# Nanobody variants against putative caspase recruitment domain-containing protein 17P

The target is putative caspase recruitment domain-containing protein 17P.

Target sequence: MADKVLKEKRKQFIRSVGEGTINGLLGELLETRVLSQEEIEIVKCENATVMDKARALLDSVIRKGAPACQICITYICEEDSHLAGTLGLSAGPTSGNHLTTQDSQIVLPS

Starting nanobody, numbered sequentially along the chain: DVQLVESGGGLVQPGGSLRLSCAASGFLFKYFLNGWFRQAPGKEREFIGAISPLGGSTYYAVSEKGRFTISRDNSKNTLYLQMNSLRPEDTAVYYCAAGNFTLGGPDSREVYNYWGQGTLVTVSS

This is the structural model for those sequences.
């Protein structure tokens, strides 16, 4: 499912992503071992423009499968809310039903 | 491949407590919405609660507030459901699930792409 989401948003991601978010994504993908150090270097060093880096990054992650794509989606939603909004990604409940202000607990009507 | 495996189910007396575990392989729980559901015989699968990616905000069905606690141990890649003050009506098969917020709210089954096989909890004297 997450790979389908990224495939559908591919063009908009490439047009909209900044280099800061690309570097952050590459760091997360390295830490989680989705991409090797060599794969990171290919994205950074063999792609001159931000858009080319974005294409290489996204296509590499899509080839790795849906769990890898989910890491990207979660990172974008948490670290680049403007990009998340541009891509039509949303996080958390949208209904505004009874919510706690505690750091970790929200009560839903269902 | 992605797998979720629940454990910790069993027979418990009314008023008792039980802790369910869900181990994930093939992905890291902390990047997914993680949920607990249950299904009693002859009923629809019912939302219990969920924990959000990374930051770990928790969401509970109103009926379960105060009795159940969801937690996640990222170092063990394991999701937990602590159940207290159990009643016979809590008898059900309990499922863990993992999903994606982008498809809707945490109480919607449609946002969960991965499901465990379930673990049976029986509350009976």
């Amino acid at each position: 499912m997450a790979d389908k989401v990224l495939k559908e948003k591919r063009k908009q991601f490439i047009r909209s992503v900044g280099e800061g978010t690309i570097n952050g994504l590459l760091g997360e993908l390295l830490e989680t071992r989705v991409l090797s150090q060599e794969e990171i270097e290919i994205v950074k060093c063999e792609n001159a423009t931000v858009m080319d880096k974005a294409r290489a990054l996204l296509d590499s992650v899509i080839r790795k499968g849906a769990p890898a794509c989910q890491i990207c989606i979660t990172y974008i939603c948490e670290e680049d809310s403007h990009l998340a909004g541009t891509l039509g990604l949303s996080a958390g409940p949208t209904s505004g039903n009874h919510l706690t202000t505690q750091d970790s607990q929200i009560v839903l009507p269902s | 491949d992605v797998q979720l495996v629940e454990s910790g189910g069993g027979l418990v007396q009314p008023g008792g407590s039980l802790r369910l575990s869900c181990a994930a392989s093939g992905f890291l729980f902390k990047y997914f919405l993680n949920g607990w559901f249950r299904q009693a015989p002859g009923k629809e699968r019912e939302f219990i609660g969920a924990i959000s990616p990374l930051g770990g905000s928790t969401y509970y069905a109103v009926s379960e507030k105060g009795r159940f606690t969801i937690s996640r141990d990222n170092s063990k890649n394991t999701l937990y459901l602590q159940m207290n003050s159990l009643r016979p009506e809590d008898t059900a098969v309990y499922y863990c699930a993992a999903g994606n917020f982008t498809l809707g709210g945490p109480d919607s089954r449609e946002v969960y792409n991965y499901w465990g096989q379930g673990t049976l909890v029986t509350v009976s004297s």

All structures and binding effects described here come from computational prediction, not measurement.

## Round 1: glycine 99 to glutamine

In the binder's CDR3, Gly99 only grazes target Gln70. Mutating it to glutamine is predicted to impair binding severely, so the starting design remains the baseline. The variant cannot be placed reliably on the target. The loop may need glycine's small size or backbone flexibility here.

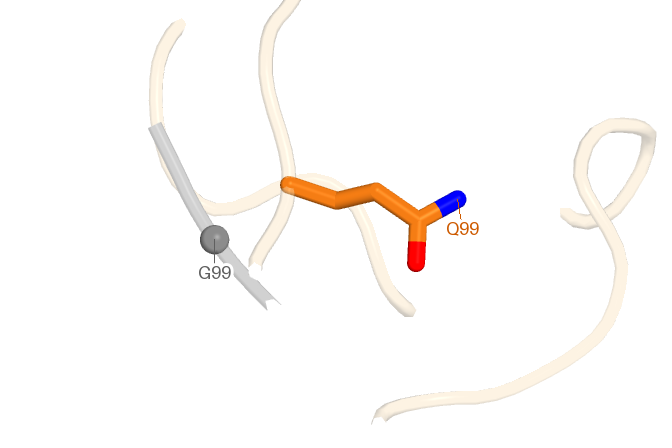
Glycine 99 to glutamine, with the old residue in gray, the new in orange and no target residue (blue in other close-ups) near enough to draw. Throughout, dashed lines are the polar contacts of just the one model drawn; a bond that most other predictions lack is treated as absent in the text.

## Round 2: tyrosine 59 to alanine, proline 106 to serine

Binder Tyr59 in CDR2 lies against target Pro93, Ile106 and Leu108, while binder Pro106 in CDR3 also meets Pro93 and Leu108. The double mutant ranks worse and is dropped. Its binding mode is uncertain. Loss of nonpolar surface is a plausible cause, though neither mutation can be blamed individually.

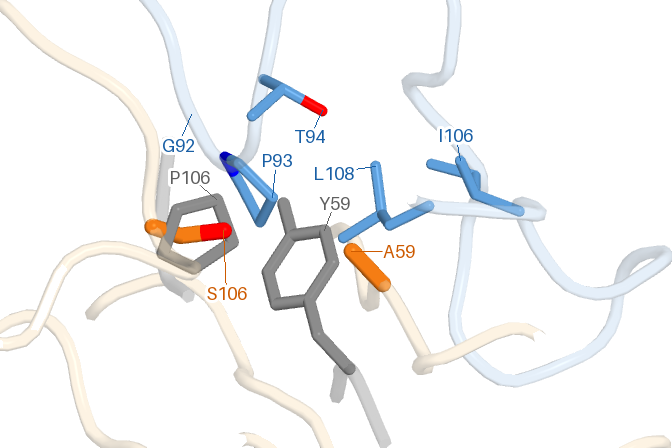
Tyrosine 59 to alanine and proline 106 to serine, with target Gly92, Pro93, Thr94, Ile106 and Leu108.

## Round 3: asparagine 113 to aspartate

Asn113 in CDR3 rests against the target's first residue, Met1. With aspartate here, predicted affinity increases sharply, and the variant becomes the baseline.

Asp113 still touches Met1. Elsewhere, binder Val62 gains contact with target His98 and binder Pro106 with target Leu99, while binder Tyr59 leaves target Ile106. Aspartate adds a negative charge with little change in shape, so attraction to the target's positive amino terminus may explain the gain.

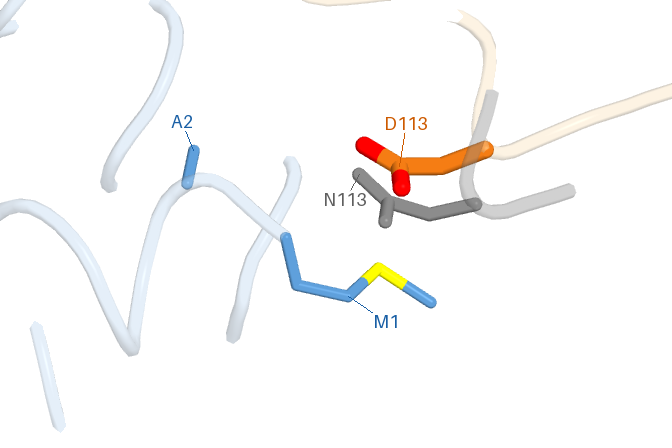
Asparagine 113 to aspartate, beside target Met1 and Ala2.

## Round 4: aspartate 113 to glutamate

This mutation lengthens the acidic side chain next to target Met1 by one carbon. Computed binding is essentially unchanged, and Asp113 stays. Glu113 keeps the Met1 contact, although neighboring binder Tyr114 loses its own. The similar results for both acids suggest that charge matters more than exact reach.

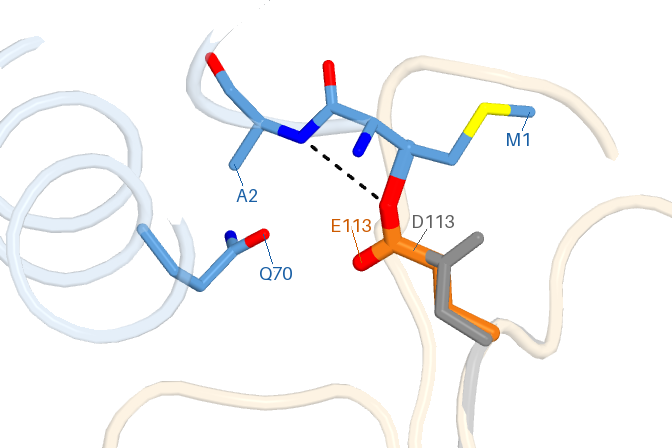
Aspartate 113 to glutamate, with target Met1, Ala2 and Gln70.

## Round 5: glycine 55 to serine

Gly55 in CDR2 has no consistent contact with the target. The serine variant ranks about level with the baseline and is not kept. Ser55 finds no lasting partner either, though binder Leu28 now meets target Thr32. A small side chain probably fits here without contributing to the interface.

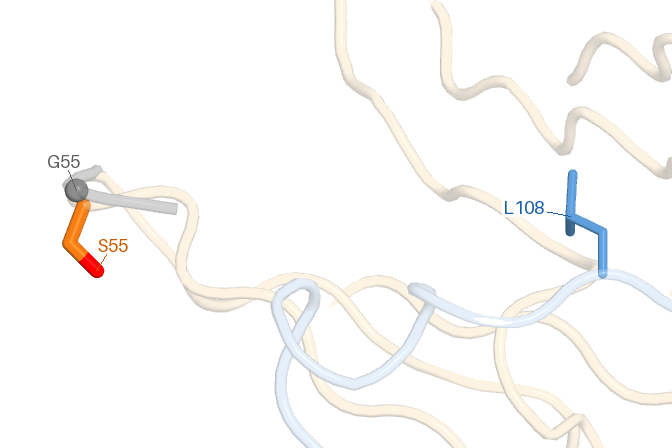
Glycine 55 to serine, shown with target Leu108.

## Round 6: tyrosine 31 to tryptophan

Tyr31 in CDR1 nestles among target Glu28, Thr32, Ile71 and Thr74. Its side chain hydrogen-bonds to Glu28, and its backbone to target Gln70 and Thr74. Tryptophan is disfavored by the calculation, so tyrosine stays.

Trp31 preserves the packing and backbone bonds but lacks the bond to Glu28. Binder Asp107 also loses a hydrogen bond to target Ser95, while binder Pro106 picks up target Pro93. The site apparently accommodates a larger ring, but that ring does not replace what tyrosine's hydroxyl offers the glutamate.

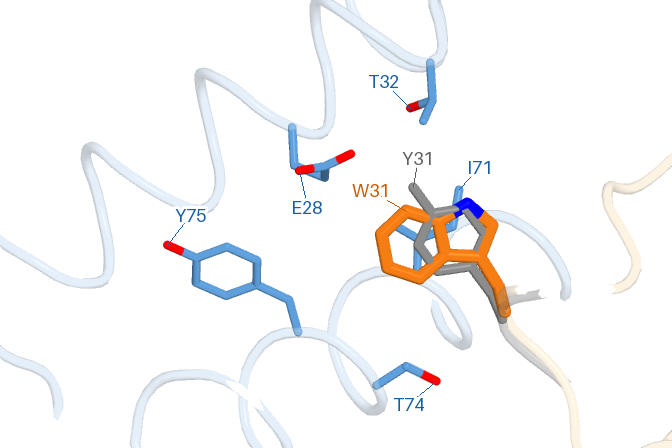
Tyrosine 31 to tryptophan, among target Glu28, Thr32, Ile71, Thr74 and Tyr75.

## Round 7: phenylalanine 101 to alanine, glycine 105 to proline

Within CDR3, Phe101 leans on target Cys77 and Ala91, and Gly105 brushes target Pro93 and Ser95. Together the mutations are predicted to improve binding, and both enter the baseline.

Ala101 only skims target Ala91 and Gly92, whereas Pro105 settles against target Thr94 and Ser95. Binder Leu28 also gains contact with target Thr32. Proline may stiffen the loop in a useful shape, or removing the bulky ring may let it sit better. Their contributions cannot be separated.

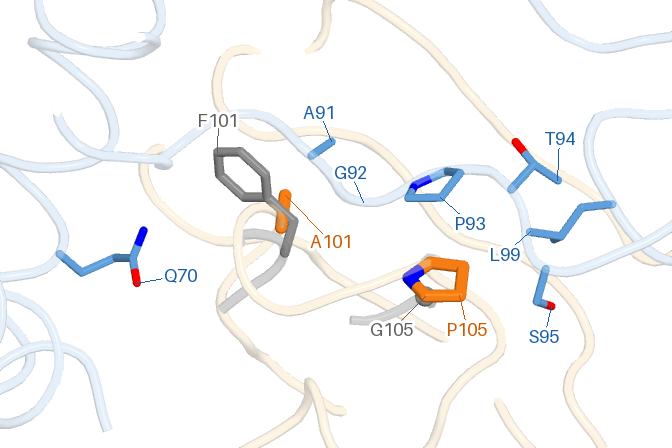
Phenylalanine 101 to alanine and glycine 105 to proline, with target residues including Ala91, Gly92, Pro93, Thr94 and Ser95.

## Round 8: aspartate 107 to phenylalanine

Asp107 in CDR3 hydrogen-bonds to target Ser95 and touches target Leu99. Predicted affinity hardly moves with phenylalanine, and the baseline stands. Phe107 gives up the hydrogen bond and scarcely reaches Leu99, and binder Pro105 loses contact with Ser95. These contacts with the target's Ser95 region seem to contribute little.

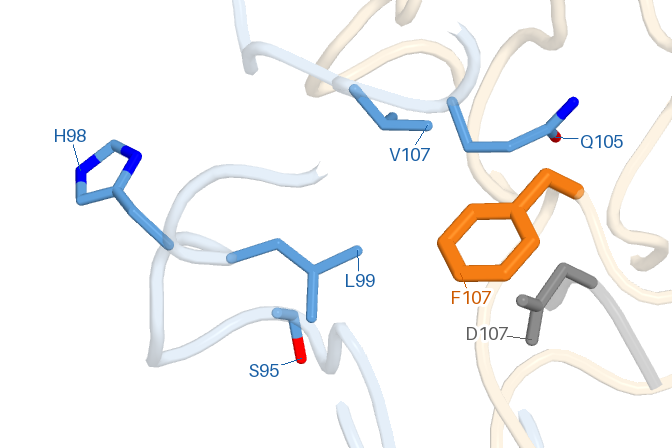
Aspartate 107 to phenylalanine, with target Ser95, His98, Leu99, Gln105 and Val107.

## Round 9: tyrosine 31 to methionine

A flexible, nonpolar chain replaces the binder tyrosine that bonds to target Glu28 and fits against target Thr32, Ile71 and Thr74. Computed binding goes down steeply, and Tyr31 is retained. No dependable model of the complex emerges. Methionine lacks both ring and hydroxyl, which may be why it costs more than tryptophan does.

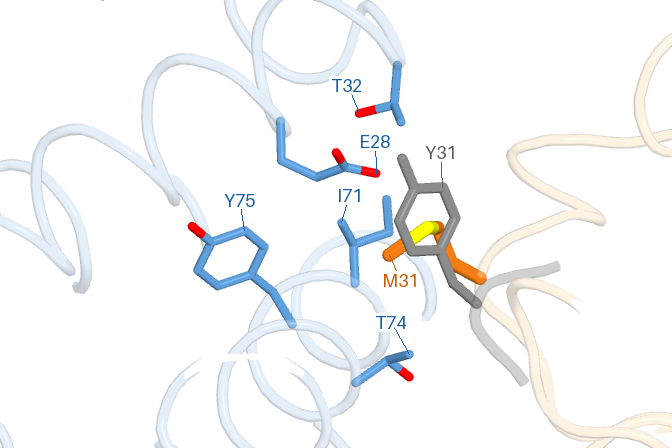
Tyrosine 31 to methionine, among target Glu28, Thr32, Ile71, Thr74 and Tyr75.

## Round 10: glycine 56 to glutamine

Gly56 in CDR2 makes only glancing contact with target Gln105. The calculation shows no clear preference between glutamine and glycine, so the baseline is unchanged. Gln56 forms a hydrogen bond to target Glu78, while binder Asp113 loses one to the backbone of target Met1. The changes may cancel, or the new bond may offer little over bonding to water.

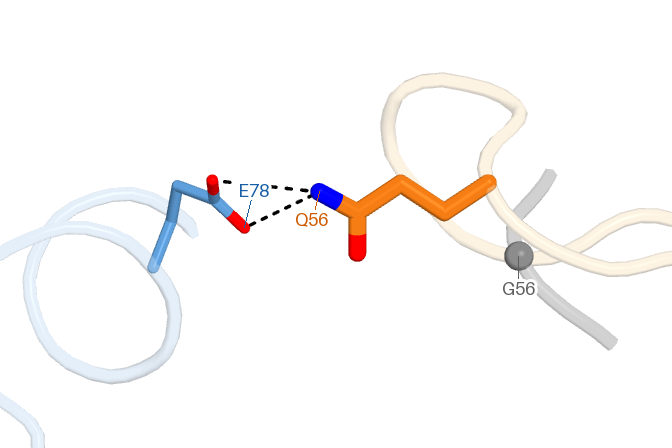
Glycine 56 to glutamine, beside target Glu78.

## Round 11: phenylalanine 27 to leucine

Phe27 in CDR1 sits against target Pro67. Leucine is favored by the calculation and joins the baseline. Leu27 keeps the Pro67 contact, but the nanobody shifts on the target, and binder Asp113 loses its hydrogen bond to the backbone of target Met1. A smaller hydrophobic side chain may allow a better overall fit, though the contacts alone do not explain the gain.

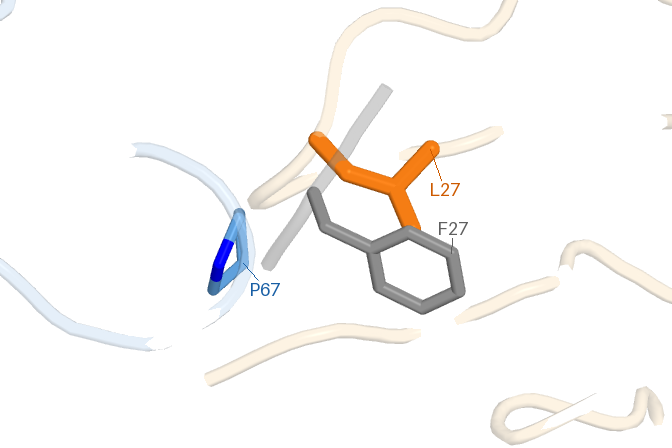
Phenylalanine 27 to leucine, beside target Pro67.

## Round 12: leucine 27 to phenylalanine, proline 53 to serine

Binder Leu27 contacts target Pro67, and Pro53 in CDR2 lightly touches target Thr74. This pair of mutations ranks far worse, and neither is kept.

The nanobody changes position, with Phe27 still on Pro67 and Ser53 just reaching target Thr74 and Glu78. Undoing the previous round's mutation probably accounts for part of the drop. Its size suggests that serine adds a cost, perhaps by loosening a loop that proline holds in shape.

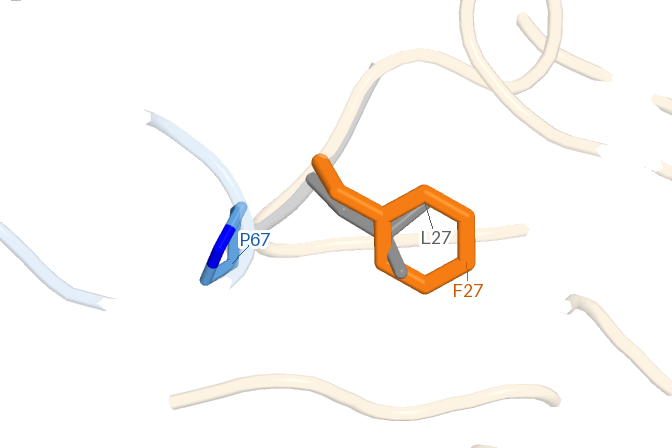
Leucine 27 to phenylalanine, beside target Pro67.

## Round 13: tyrosine 31 to lysine

The mutation puts a positive charge where binder Tyr31 bonds to target Glu28 and lies against target Thr32, Ile71 and Thr74. Predicted affinity decreases greatly, leaving the baseline as it is. The variant has no well-defined placement. Although lysine could in principle pair with Glu28, charge apparently cannot substitute for a flat ring on this partly nonpolar surface.

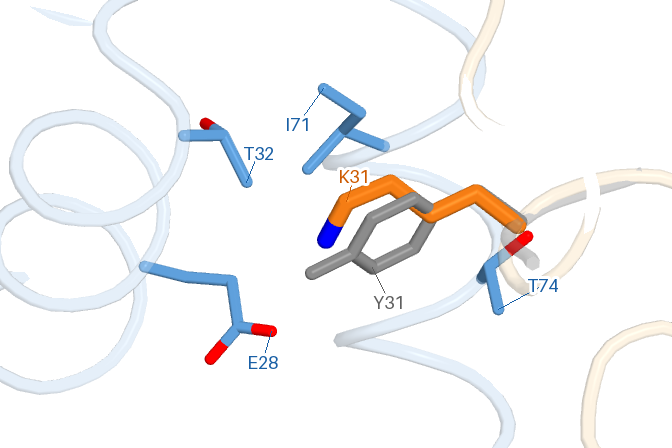
Tyrosine 31 to lysine, overlaid on the baseline's pose, with target Glu28, Thr32, Ile71 and Thr74.

## Round 14: tyrosine 31 to arginine, asparagine 100 to aspartate

Binder Tyr31 occupies its site beside target Glu28, while Asn100 in CDR3 rests on target Gln70. The combination is strongly disfavored by the calculation and is discarded. No trustworthy bound arrangement results. The other substitutions at position 31 make the loss of tyrosine a likely cause, but the new charge at position 100 may also contribute.

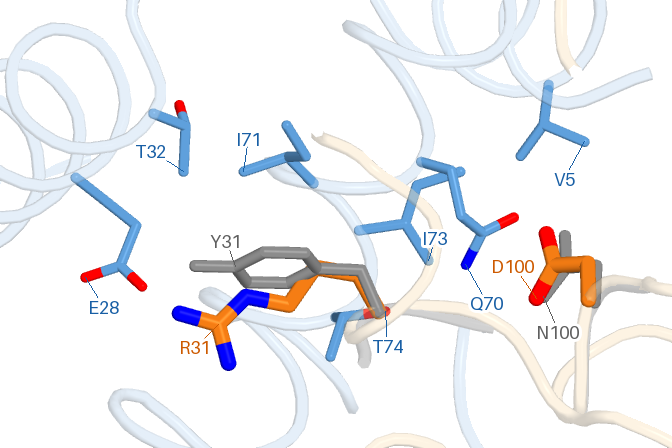
Tyrosine 31 to arginine and asparagine 100 to aspartate, overlaid on the baseline's pose, with target residues including Glu28, Thr32, Gln70, Ile71 and Thr74.

## Round 15: asparagine 100 to tyrosine

A large aromatic side chain replaces the binder's small amide next to target Gln70. Computed binding goes down by a wide margin, so Asn100 stays. Tyr100 contacts target Ile73 instead, and the nanobody is displaced. The ring is probably too bulky to fit without disturbing the surrounding interface.

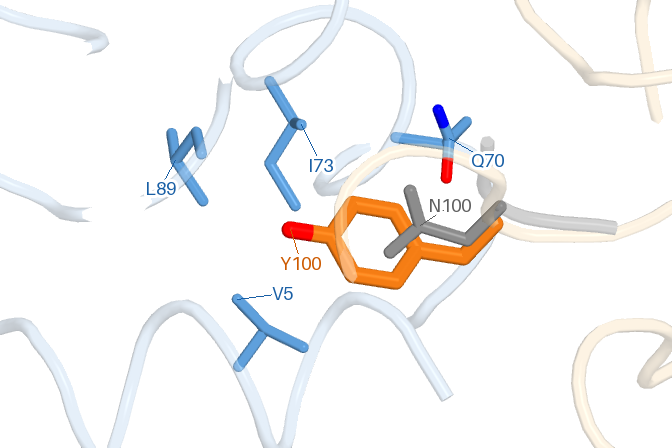
Asparagine 100 to tyrosine, with target Val5, Gln70, Ile73 and Leu89.

## Round 16: leucine 54 to histidine

Leu54 in CDR2 lies across target Thr74 and Glu78. Histidine is predicted to impair binding and is not adopted.

His54 keeps Glu78 but loses Thr74 as the nanobody moves. Binder Ala101 gains a backbone-to-backbone hydrogen bond with target Gly92, and binder Asp107 gains contact with target Leu99, but these do not compensate. Leucine likely suits the threonine's methyl group and the glutamate's carbon chain better than a polar ring does.

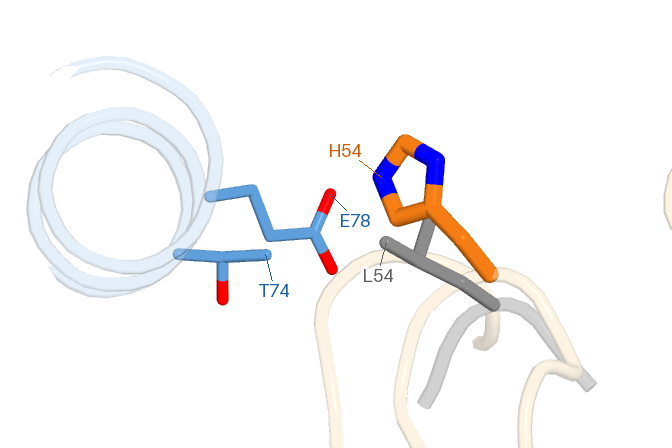
Leucine 54 to histidine, beside target Thr74 and Glu78.

## The best design

The baseline set in round 11 is the best overall and ranks far better than the start. It carries phenylalanine 27 to leucine, phenylalanine 101 to alanine, glycine 105 to proline and asparagine 113 to aspartate, and its interface is predicted with confidence.

Final sequence: DVQLVESGGGLVQPGGSLRLSCAASGLLFKYFLNGWFRQAPGKEREFIGAISPLGGSTYYAVSEKGRFTISRDNSKNTLYLQMNSLRPEDTAVYYCAAGNATLGPPDSREVYDYWGQGTLVTVSS

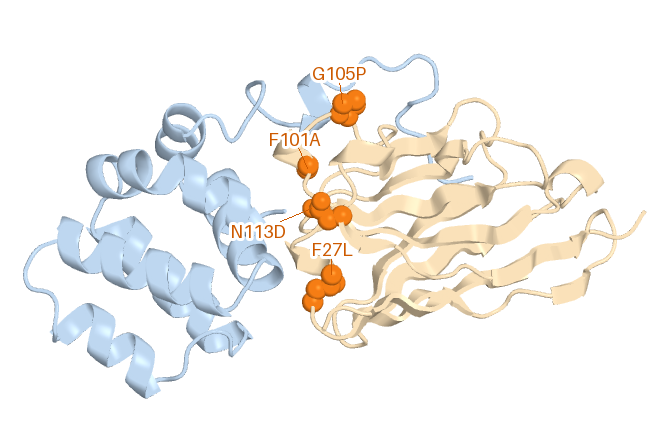
The final complex, with the target in pale blue, the binder in pale orange and side chains that differ from the start as orange spheres.

## What this target wants from a binder

The predictions favor an interface centered on binder Tyr31, whose ring lies on the target's helices and whose hydroxyl bonds to target Glu28. Hydrophobic binder residues surround it: Leu27 on target Pro67, Leu28 on target Thr32, Phe32 on target Pro67 and Gln70, and Leu54 on target Thr74 and Glu78. Leucine ranks above phenylalanine at position 27 and above histidine at 54.

In CDR3, the calculation favors an acidic residue at 113, next to target Met1, which binder Tyr114 also touches. It prefers compact Gly99 and Asn100 near target Gln70, and Ala101 with Pro105 as a pair. Binder Thr102 on target Leu89 and CDR2's Tyr59 on target Gly96 complete the modelled interface.

The predictions argue against replacing binder Tyr31 or adding bulk at positions 99 and 100. Binder Pro53, Tyr59 and Pro106 also seem worth keeping, though that evidence comes only from paired mutations. The substitutions tried at binder positions 55, 56 and 107 are tolerated but bring no clear predicted gain.